Antibody Fv design against an Alloscardovia thiamine-binding protein domain-containing protein

Target sequence: MNNCSIAIQVLPMKVSDYIPDIDRVIYYLQDRFPDAQVTPFETVIEGEYDECMDALRQCALIASEHGSDDIIVNAKIAYGQILTSEEKTSKFMK

Starting Fv, with the heavy chain (HC) and light chain (LC) each numbered sequentially: VH: DVQLVESGGGLVQPGGSLRLSCTVSGITLSDYHMTWVRQAPGKGLEYIGYIYTSGTTYYADSVKGRFTISKDTSKNTVYLQMNSLRAEDTAVYYCARILYYPGGFDLWGQGTLVTVSS VL: DIQMTQSPSTLSASVGDRVTITCQSSQNIGGSYRISWYQQKPGKAPKLLIYWGSELQSGVPSRFSGSGSGTEFTLTISSLQPDDFATYYCAGFLGRGRWTFGQGTKLEIK

A model of the two together, with the target as the first chain:
Amino acid sequence: MNNCSIAIQVLPMKVSDYIPDIDRVIYYLQDRFPDAQVTPFETVIEGEYDECMDALRQCALIASEHGSDDIIVNAKIAYGQILTSEEKTSKFMK
Amino acid sequence: DVQLVESGGGLVQPGGSLRLSCTVSGITLSDYHMTWVRQAPGKGLEYIGYIYTSGTTYYADSVKGRFTISKDTSKNTVYLQMNSLRAEDTAVYYCARILYYPGGFDLWGQGTLVTVSS
Amino acid sequence: DIQMTQSPSTLSASVGDRVTITCQSSQNIGGSYRISWYQQKPGKAPKLLIYWGSELQSGVPSRFSGSGSGTEFTLTISSLQPDDFATYYCAGFLGRGRWTFGQGTKLEIK
């Protein structure tokens, strides 16, 4: 049962070539959450709360595995009886 | 000083059960995805199953329904419960850590031998 | 459903030779970042050589390299050393915790 949605943005702060670190995080989120929505600013995942929060926890770790040591993760977390991304947007997509 | 140590292997009859343990030291188990891989004598590597940091598990078709992976983070230990064992399950069983997701298995234990024989 | 097939199954070579081992997937797996390569010597656990298709694991000599795309991936040893005689495996990540190994390539001294 999906009761959580998180919009996640990973910001490696001390490296000029941060695209590979961000790409690793996006691949991870897409592999774990096949319906993840990738945008220019953030990746939105939906699922069970504990699964979503575990994935959020992993984002900074994954981004730092190749030597980045100053990672900010911005997150917007929705919990409970939430609308899916599709339900939130479908009436505007006609 | 990072180690994975498998234990619990041995001789078991077909249809029997066995639980393997993988004790992890030098790292915090809850930070890493873990996997089990086996190798039958004289054969190649065969993926068995995978446990995410969340506890969610996935299994190879050859063992699905018979094997269960679990963990106890307070003991820094991953388990492989093997039920309904068959002669084909005879192998050295390794636990391994995933690093650089999806990455690869960068740290392996020494393996523990399971022999399924009458 | 996706199988990884290695070729050759056995390879004989001399110290100093350039060696190439191929791993072919039965379907496109979604990117070379899902490929890793392992070395295994008799009686030992496998050792990671290459991850993310082409990234060299710490402590692995630079004579090892990985490449490939689509359904075909290669491990190359640019100048074979005595320590390199072993069995080599590729592994492919198929998503959601699923992995598959190639059948292995035994590299023998000529």

All structures and effects on binding were computed, and none was tested by experiment.

1. HC Tyr52 to Gly, together with LC Phe93 to His, ranked lower than the starting design, which remained the parent. HC Tyr52 in CDR-H2 had rested against target Arg32, and LC Phe93 in CDR-L3 against target Asp31. The variant could not be placed reliably on the target. Loss of aromatic packing was a plausible cause, though neither change was tested alone.

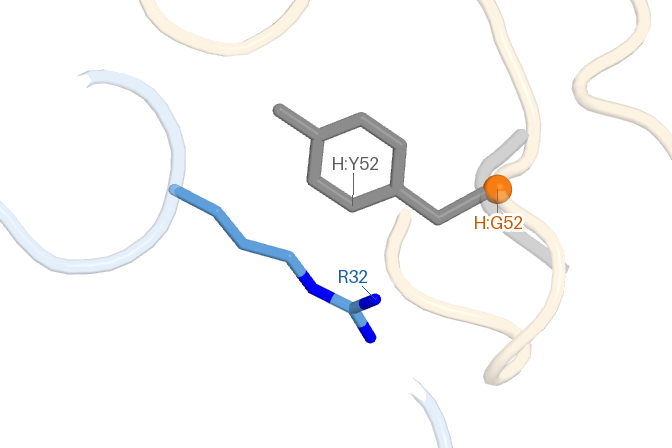
HC Tyr52 to Gly, overlaid on the parent's pose, with the old side chain in gray, the new residue in orange and target Arg32 in blue. Only one of the repeated predictions is pictured each time, with dashes for its possible hydrogen bonds; a bond that most other predictions lack is treated as absent in the text.

2. HC Asp31 to Pro and HC Tyr100 to Asn were jointly predicted to be deleterious. In the parent, HC Asp31 in CDR-H1 formed a salt bridge with target Arg57. HC Tyr100 in CDR-H3 lay against target Glu65 and His66, with its backbone hydrogen-bonded to that glutamate. No dependable pose emerged, but proline cannot form the salt bridge and asparagine offers less packing surface, so either could have contributed.

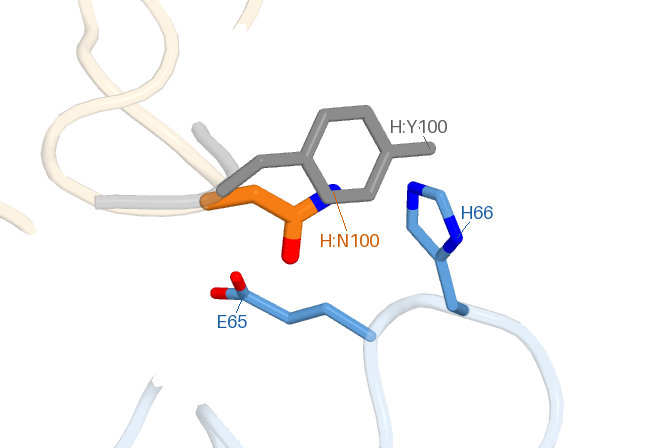
HC Tyr100 to Asn, overlaid on the parent's pose, with target Glu65 and His66.

3. With HC Asp31 to Asn, LC Gly31 to Asp and LC Phe93 to Tyr, the design came out ahead in the prediction and became the parent. HC Asn31 traded the salt bridge to target Arg57 for a hydrogen bond and also packed against target Leu61. LC Tyr93 kept the packing on target Asp31 and added a hydrogen bond, as suits a hydroxyl beside a carboxylate. LC position 31 in CDR-L1 made no consistent contact before or after. The other two changes were therefore the likelier contributors, although none was isolated.

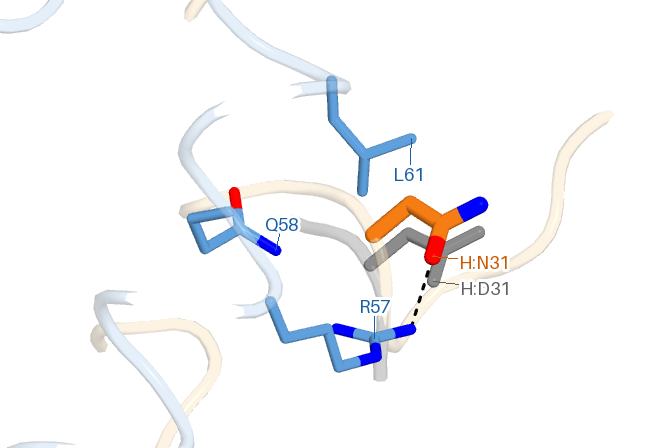
HC Asp31 to Asn, with target Arg57, Gln58 and Leu61.

4. HC Tyr32 to Asp was expected to reduce affinity sharply. This CDR-H1 tyrosine had no persistent contact with the target, and the variant's placement was uncertain, so contacts did not explain the result. The ring may have supported the neighboring loops, or the new charge may have been repelled by nearby target Glu65.

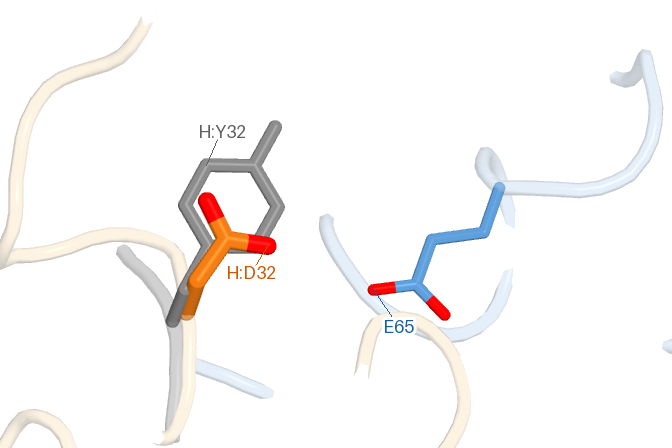
HC Tyr32 to Asp, overlaid on the parent's pose, with target Glu65.

5. The variant carrying HC Ser54 to Thr and HC Tyr100 to Gly was predicted to bind more weakly. HC Thr54 in CDR-H2 kept the hydrogen bond to target Glu51 and packed against target Glu51 and Asp54, but lost the backbone bond to the latter. HC Gly100 retained the backbone bond to target Glu65 without the ring's packing on target Glu65 and His66. Packing also disappeared between HC Thr53 and target Gln58, and between HC Leu99 and target Glu65, suggesting that both loops sat less snugly.

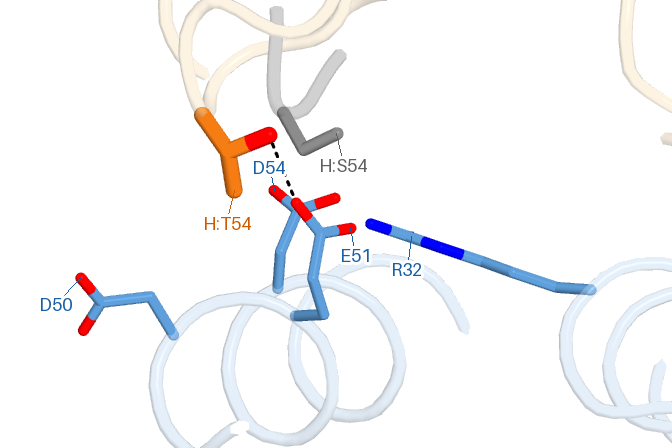
HC Ser54 to Thr, with target Arg32, Asp50, Glu51 and Asp54.

6. HC Leu99 to Val, LC Tyr51 to Asp and LC Gly95 to Ile came out behind in the prediction. HC Leu99 in CDR-H3 had packed against target Glu65, while the framework residue LC Tyr51 had both touched and hydrogen-bonded to target His66. LC Gly95 in CDR-L3 had only grazed target Asp31. The new contacts could not be established, but the shorter valine and aspartate may have failed to reach this end of the target helix.

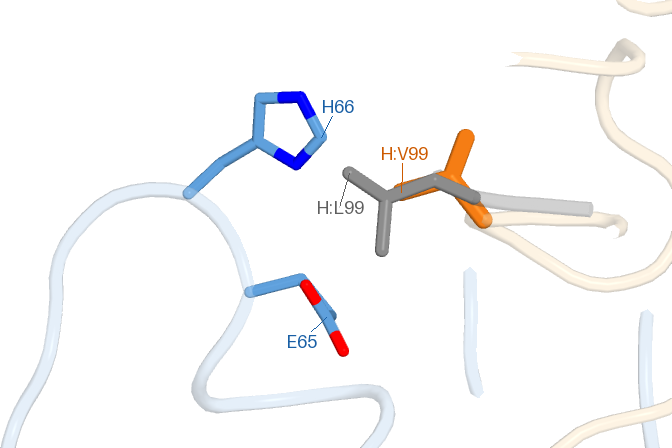
HC Leu99 to Val, with target Glu65 and His66.

7. HC Ser30 to Tyr combined with LC Tyr33 to Phe was expected to enhance affinity, and both changes entered the parent. HC Ser30 in CDR-H1 had held target Arg57 only through its backbone. Tyrosine kept that bond and added packing and a side-chain hydrogen bond to the same arginine. In CDR-L1, LC Tyr33 had lacked a stable contact in the parent, whereas phenylalanine settled against target Tyr27, as did LC Tyr93. Aromatic packing at either site could have accounted for the gain.

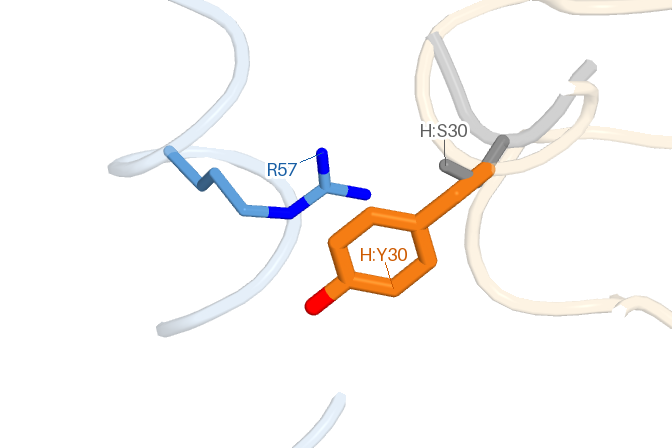
HC Ser30 to Tyr, with target Arg57.

8. Changing HC Tyr30 to Glu, HC Tyr100 to Arg and LC Glu55 to Asp gave a design that ranked far lower. HC Glu30 kept only the backbone bond to target Arg57, and HC Arg100 merely preserved the backbone bond and packing at target Glu65. Neither formed the salt bridge its charge might suggest. LC position 55 in CDR-L2 stayed at the fringe of target His66. HC Asn31 also lost a backbone bond to target Gln58, and LC Tyr51 its packing on target His66. Complementary charge apparently did not offset these losses.

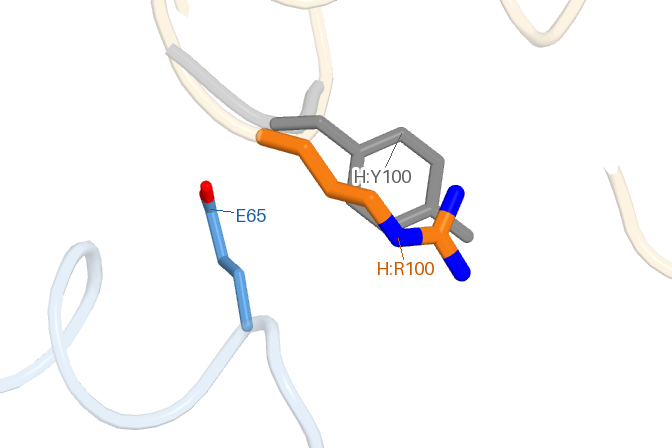
HC Tyr100 to Arg, with target Glu65.

9. HC Pro102 to Gly, LC Phe33 to Thr and LC Gly95 to Val were together predicted to be strongly deleterious. HC Pro102 in CDR-H3 and LC Phe33 had both pressed against target Tyr27, while LC Gly95 had just brushed target Asp31. The variant had no trustworthy pose. Less nonpolar cover for that tyrosine, a more flexible CDR-H3 and strain from the valine were all possible causes.

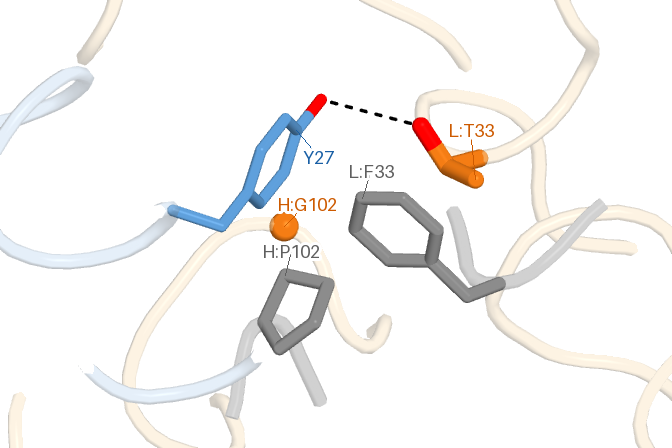
LC Phe33 to Thr and HC Pro102 to Gly, with target Tyr27.

10. LC Gly95 to Arg, made alone, was predicted to be about neutral and was not retained. Like glycine, arginine made only marginal contact with target Asp31. Its neighbor LC Arg96 gained packing on that aspartate, while LC Tyr93 lost packing on target Tyr27, and these shifts may have cancelled. The position could evidently accept a long side chain, but gained nothing clear from the charge.

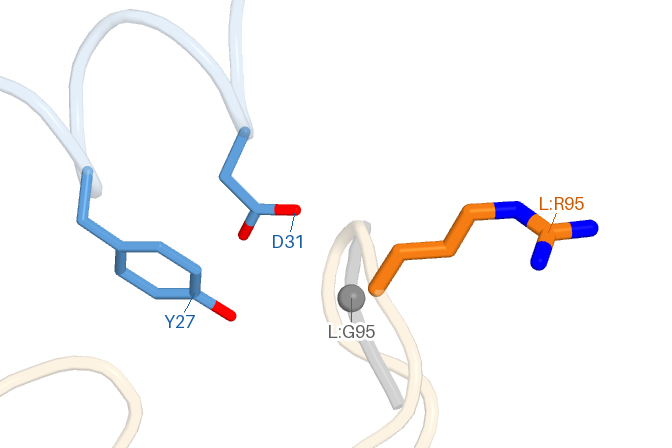
LC Gly95 to Arg, with target Tyr27 and Asp31.

11. With HC Asn31 to Tyr, HC Tyr101 to Lys and LC Gly95 to Lys, the Fv was predicted to bind much more weakly. HC Tyr101 in CDR-H3 had nestled among target Tyr27, Tyr28 and Ile62, hydrogen-bonding to target Asp31 and, through its backbone, to target Glu65. HC Asn31 had engaged target Arg57, Gln58 and Leu61. The variant could not be positioned with confidence. Since the peripheral LC position 95 had tolerated arginine, the HC changes were the stronger suspects, particularly as lysine lacks a flat ring to fill the tyrosine's site.

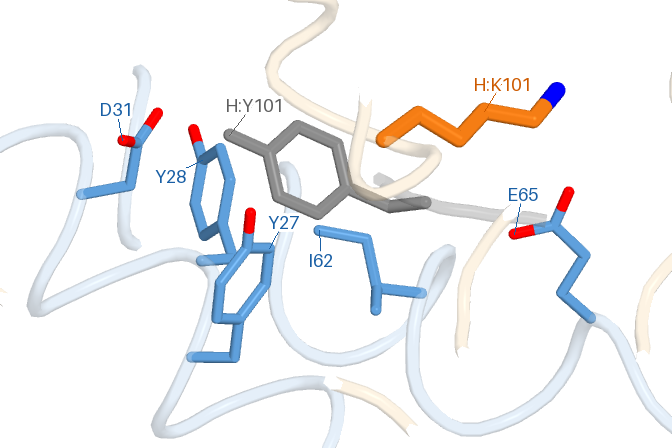
HC Tyr101 to Lys, with target Tyr27, Tyr28, Asp31, Ile62 and Glu65.

12. HC Tyr52 to Pro, HC Ser54 to Ile and HC Tyr101 to Glu came out far behind in the prediction. HC Tyr52 had packed against target Arg32 and hydrogen-bonded to target Asp31, and HC Ser54 had bonded to target Arg32, Glu51 and Asp54. No reliable complex was obtained. Proline and isoleucine probably disrupted this polar network, and glutamate would have put a negative charge near target Asp31, where the ring of HC Tyr101 had been. Their separate effects were unresolved.

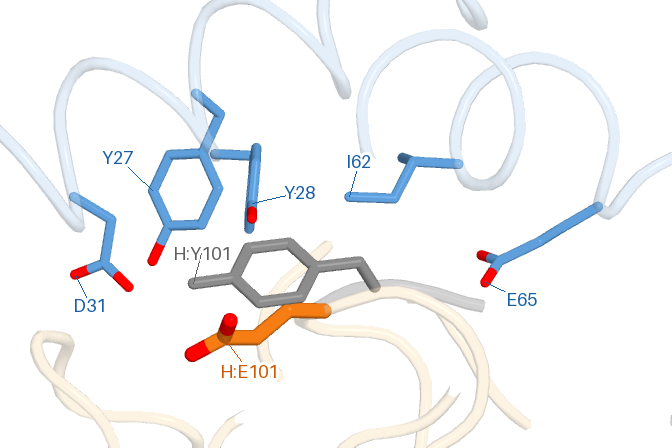
HC Tyr101 to Glu, overlaid on the parent's pose, with target Tyr27, Tyr28, Asp31, Ile62 and Glu65.

13. The combination of HC Tyr100 to Arg, LC Phe33 to Leu and LC Glu55 to Ser was expected to reduce affinity. HC Arg100 kept the backbone bond to target Glu65 but lost the packing, again forming no salt bridge. LC Leu33 touched target Arg24 instead of Tyr27, and LC Ser55 gave up a glancing contact with target His66. LC Tyr51 also released that histidine, and HC Tyr101 no longer packed against target Ile62. The disturbance thus seemed to spread beyond the changed residues.

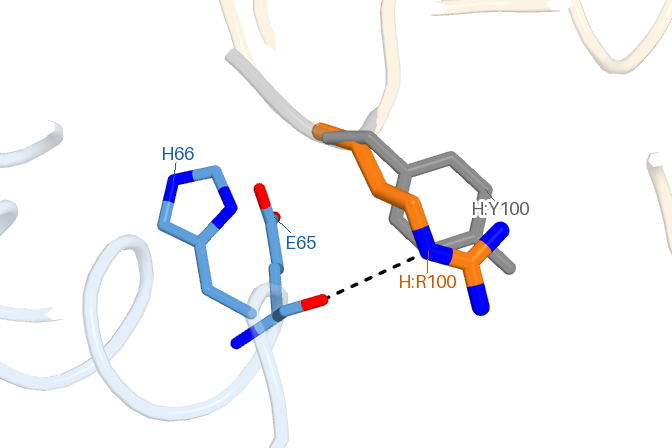
HC Tyr100 to Arg, with target Glu65 and His66.

14. HC Tyr30 to Ser and HC Asn31 to Asp, both reversions, were combined with LC Tyr93 to His, and the design ranked lower. HC Asp31 recovered its salt bridge to target Arg57 but lacked the packing on target Leu61, and HC Ser30 kept only its backbone bond. LC His93 hydrogen-bonded to target Tyr27 in place of the tyrosine's contacts with target Tyr27 and Asp31. Elsewhere, HC His33 gained a hydrogen bond to target Tyr28, and HC Tyr101 lost contact with target Ile62. The new polar contacts apparently did not repay the lost packing.

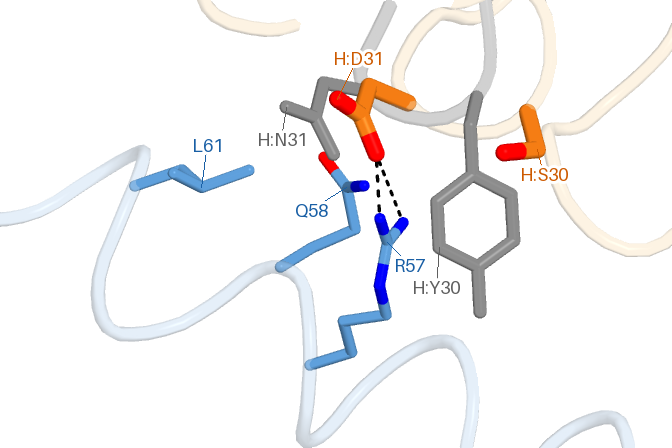
HC Asn31 to Asp and HC Tyr30 to Ser, with target Arg57, Gln58 and Leu61.

15. HC Tyr30 to Trp paired with HC Thr53 to Leu was predicted to be deleterious. Tryptophan preserved the packing and backbone bond at target Arg57, but not the side-chain hydrogen bond. In CDR-H2, leucine leaned on that arginine and forfeited threonine's hydrogen bond to target Asp54 and packing on target Gln58. Backbone bonds from HC Asn31 to target Gln58 and from HC Ser54 to target Asp54 also vanished. Added bulk seemed a poor substitute for hydroxyls on this polar surface.

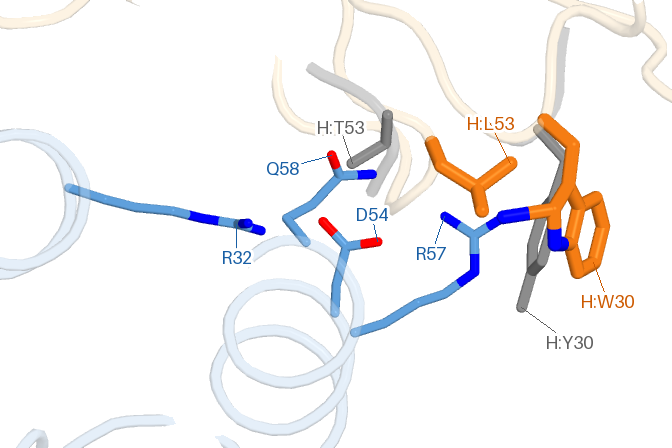
HC Thr53 to Leu and HC Tyr30 to Trp, with target Arg32, Asp54, Arg57 and Gln58.

16. With the single change HC Tyr52 to Trp, the design was predicted to bind more tightly and replaced the parent. Tryptophan stayed against target Arg32 but lacked tyrosine's hydrogen bond to target Asp31. Meanwhile, HC His33 in CDR-H1 gained packing and a hydrogen bond with target Gln58. The broader ring may have covered the arginine better and helped seat the histidine, outweighing the lost bond.

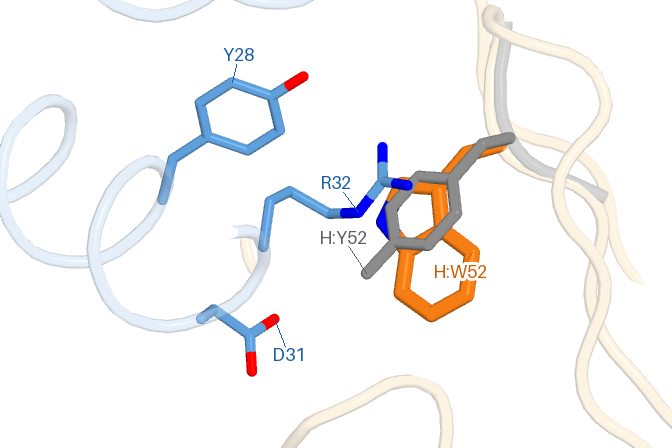
HC Tyr52 to Trp, with target Tyr28, Asp31 and Arg32.

The design from trial 16 was the best overall, ranking far higher than the start, with a confidently predicted interface. It carried HC Ser30 to Tyr, HC Asp31 to Asn, HC Tyr52 to Trp, LC Gly31 to Asp, LC Tyr33 to Phe and LC Phe93 to Tyr.

Final sequence: VH: DVQLVESGGGLVQPGGSLRLSCTVSGITLYNYHMTWVRQAPGKGLEYIGYIWTSGTTYYADSVKGRFTISKDTSKNTVYLQMNSLRAEDTAVYYCARILYYPGGFDLWGQGTLVTVSS VL: DIQMTQSPSTLSASVGDRVTITCQSSQNIGDSFRISWYQQKPGKAPKLLIYWGSELQSGVPSRFSGSGSGTEFTLTISSLQPDDFATYYCAGYLGRGRWTFGQGTKLEIK

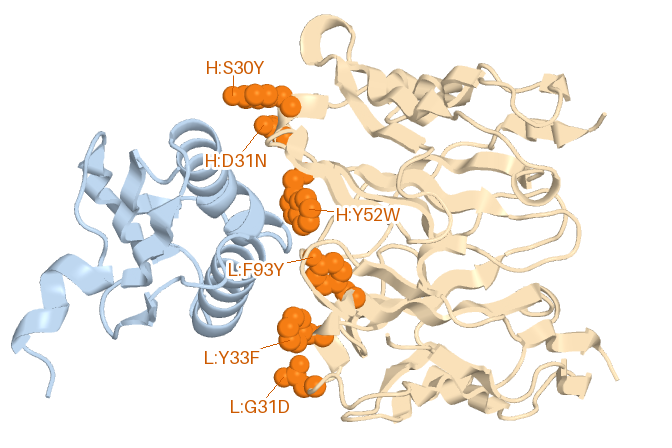
The final complex, with the target in pale blue, the binder in pale orange and side chains that differ from the start as orange spheres.

The predictions favored aromatic side chains laid against the target's helices, supported by hydrogen bonds. Tryptophan at HC position 52, against target Arg32, was the only gain isolated by a single change. Grouped changes supported HC Tyr30 and Asn31 at target Arg57, LC Phe33 at target Tyr27, and LC Tyr93 at target Asp31. In the modeled interface, HC Tyr101 spanned target Tyr27, Tyr28 and Ile62, with HC Pro102 beside it. The small hydroxyl residues HC Thr53, Ser54 and Thr56 served the acidic patch of target Glu51 and Asp54, while HC Leu99, HC Tyr100 and LC Tyr51 covered target Glu65 and His66.

The predictions argued against aspartate in place of HC Tyr32, even though that ring made no steady target contact. Every design that swapped an interface ring for a small or charged residue also ranked lower, even with an opposite charge nearby, as did those with bulky aliphatic residues at HC position 53 or 54. Those changes always came in groups, so the evidence for avoiding them was firmer as a pattern than at any one position.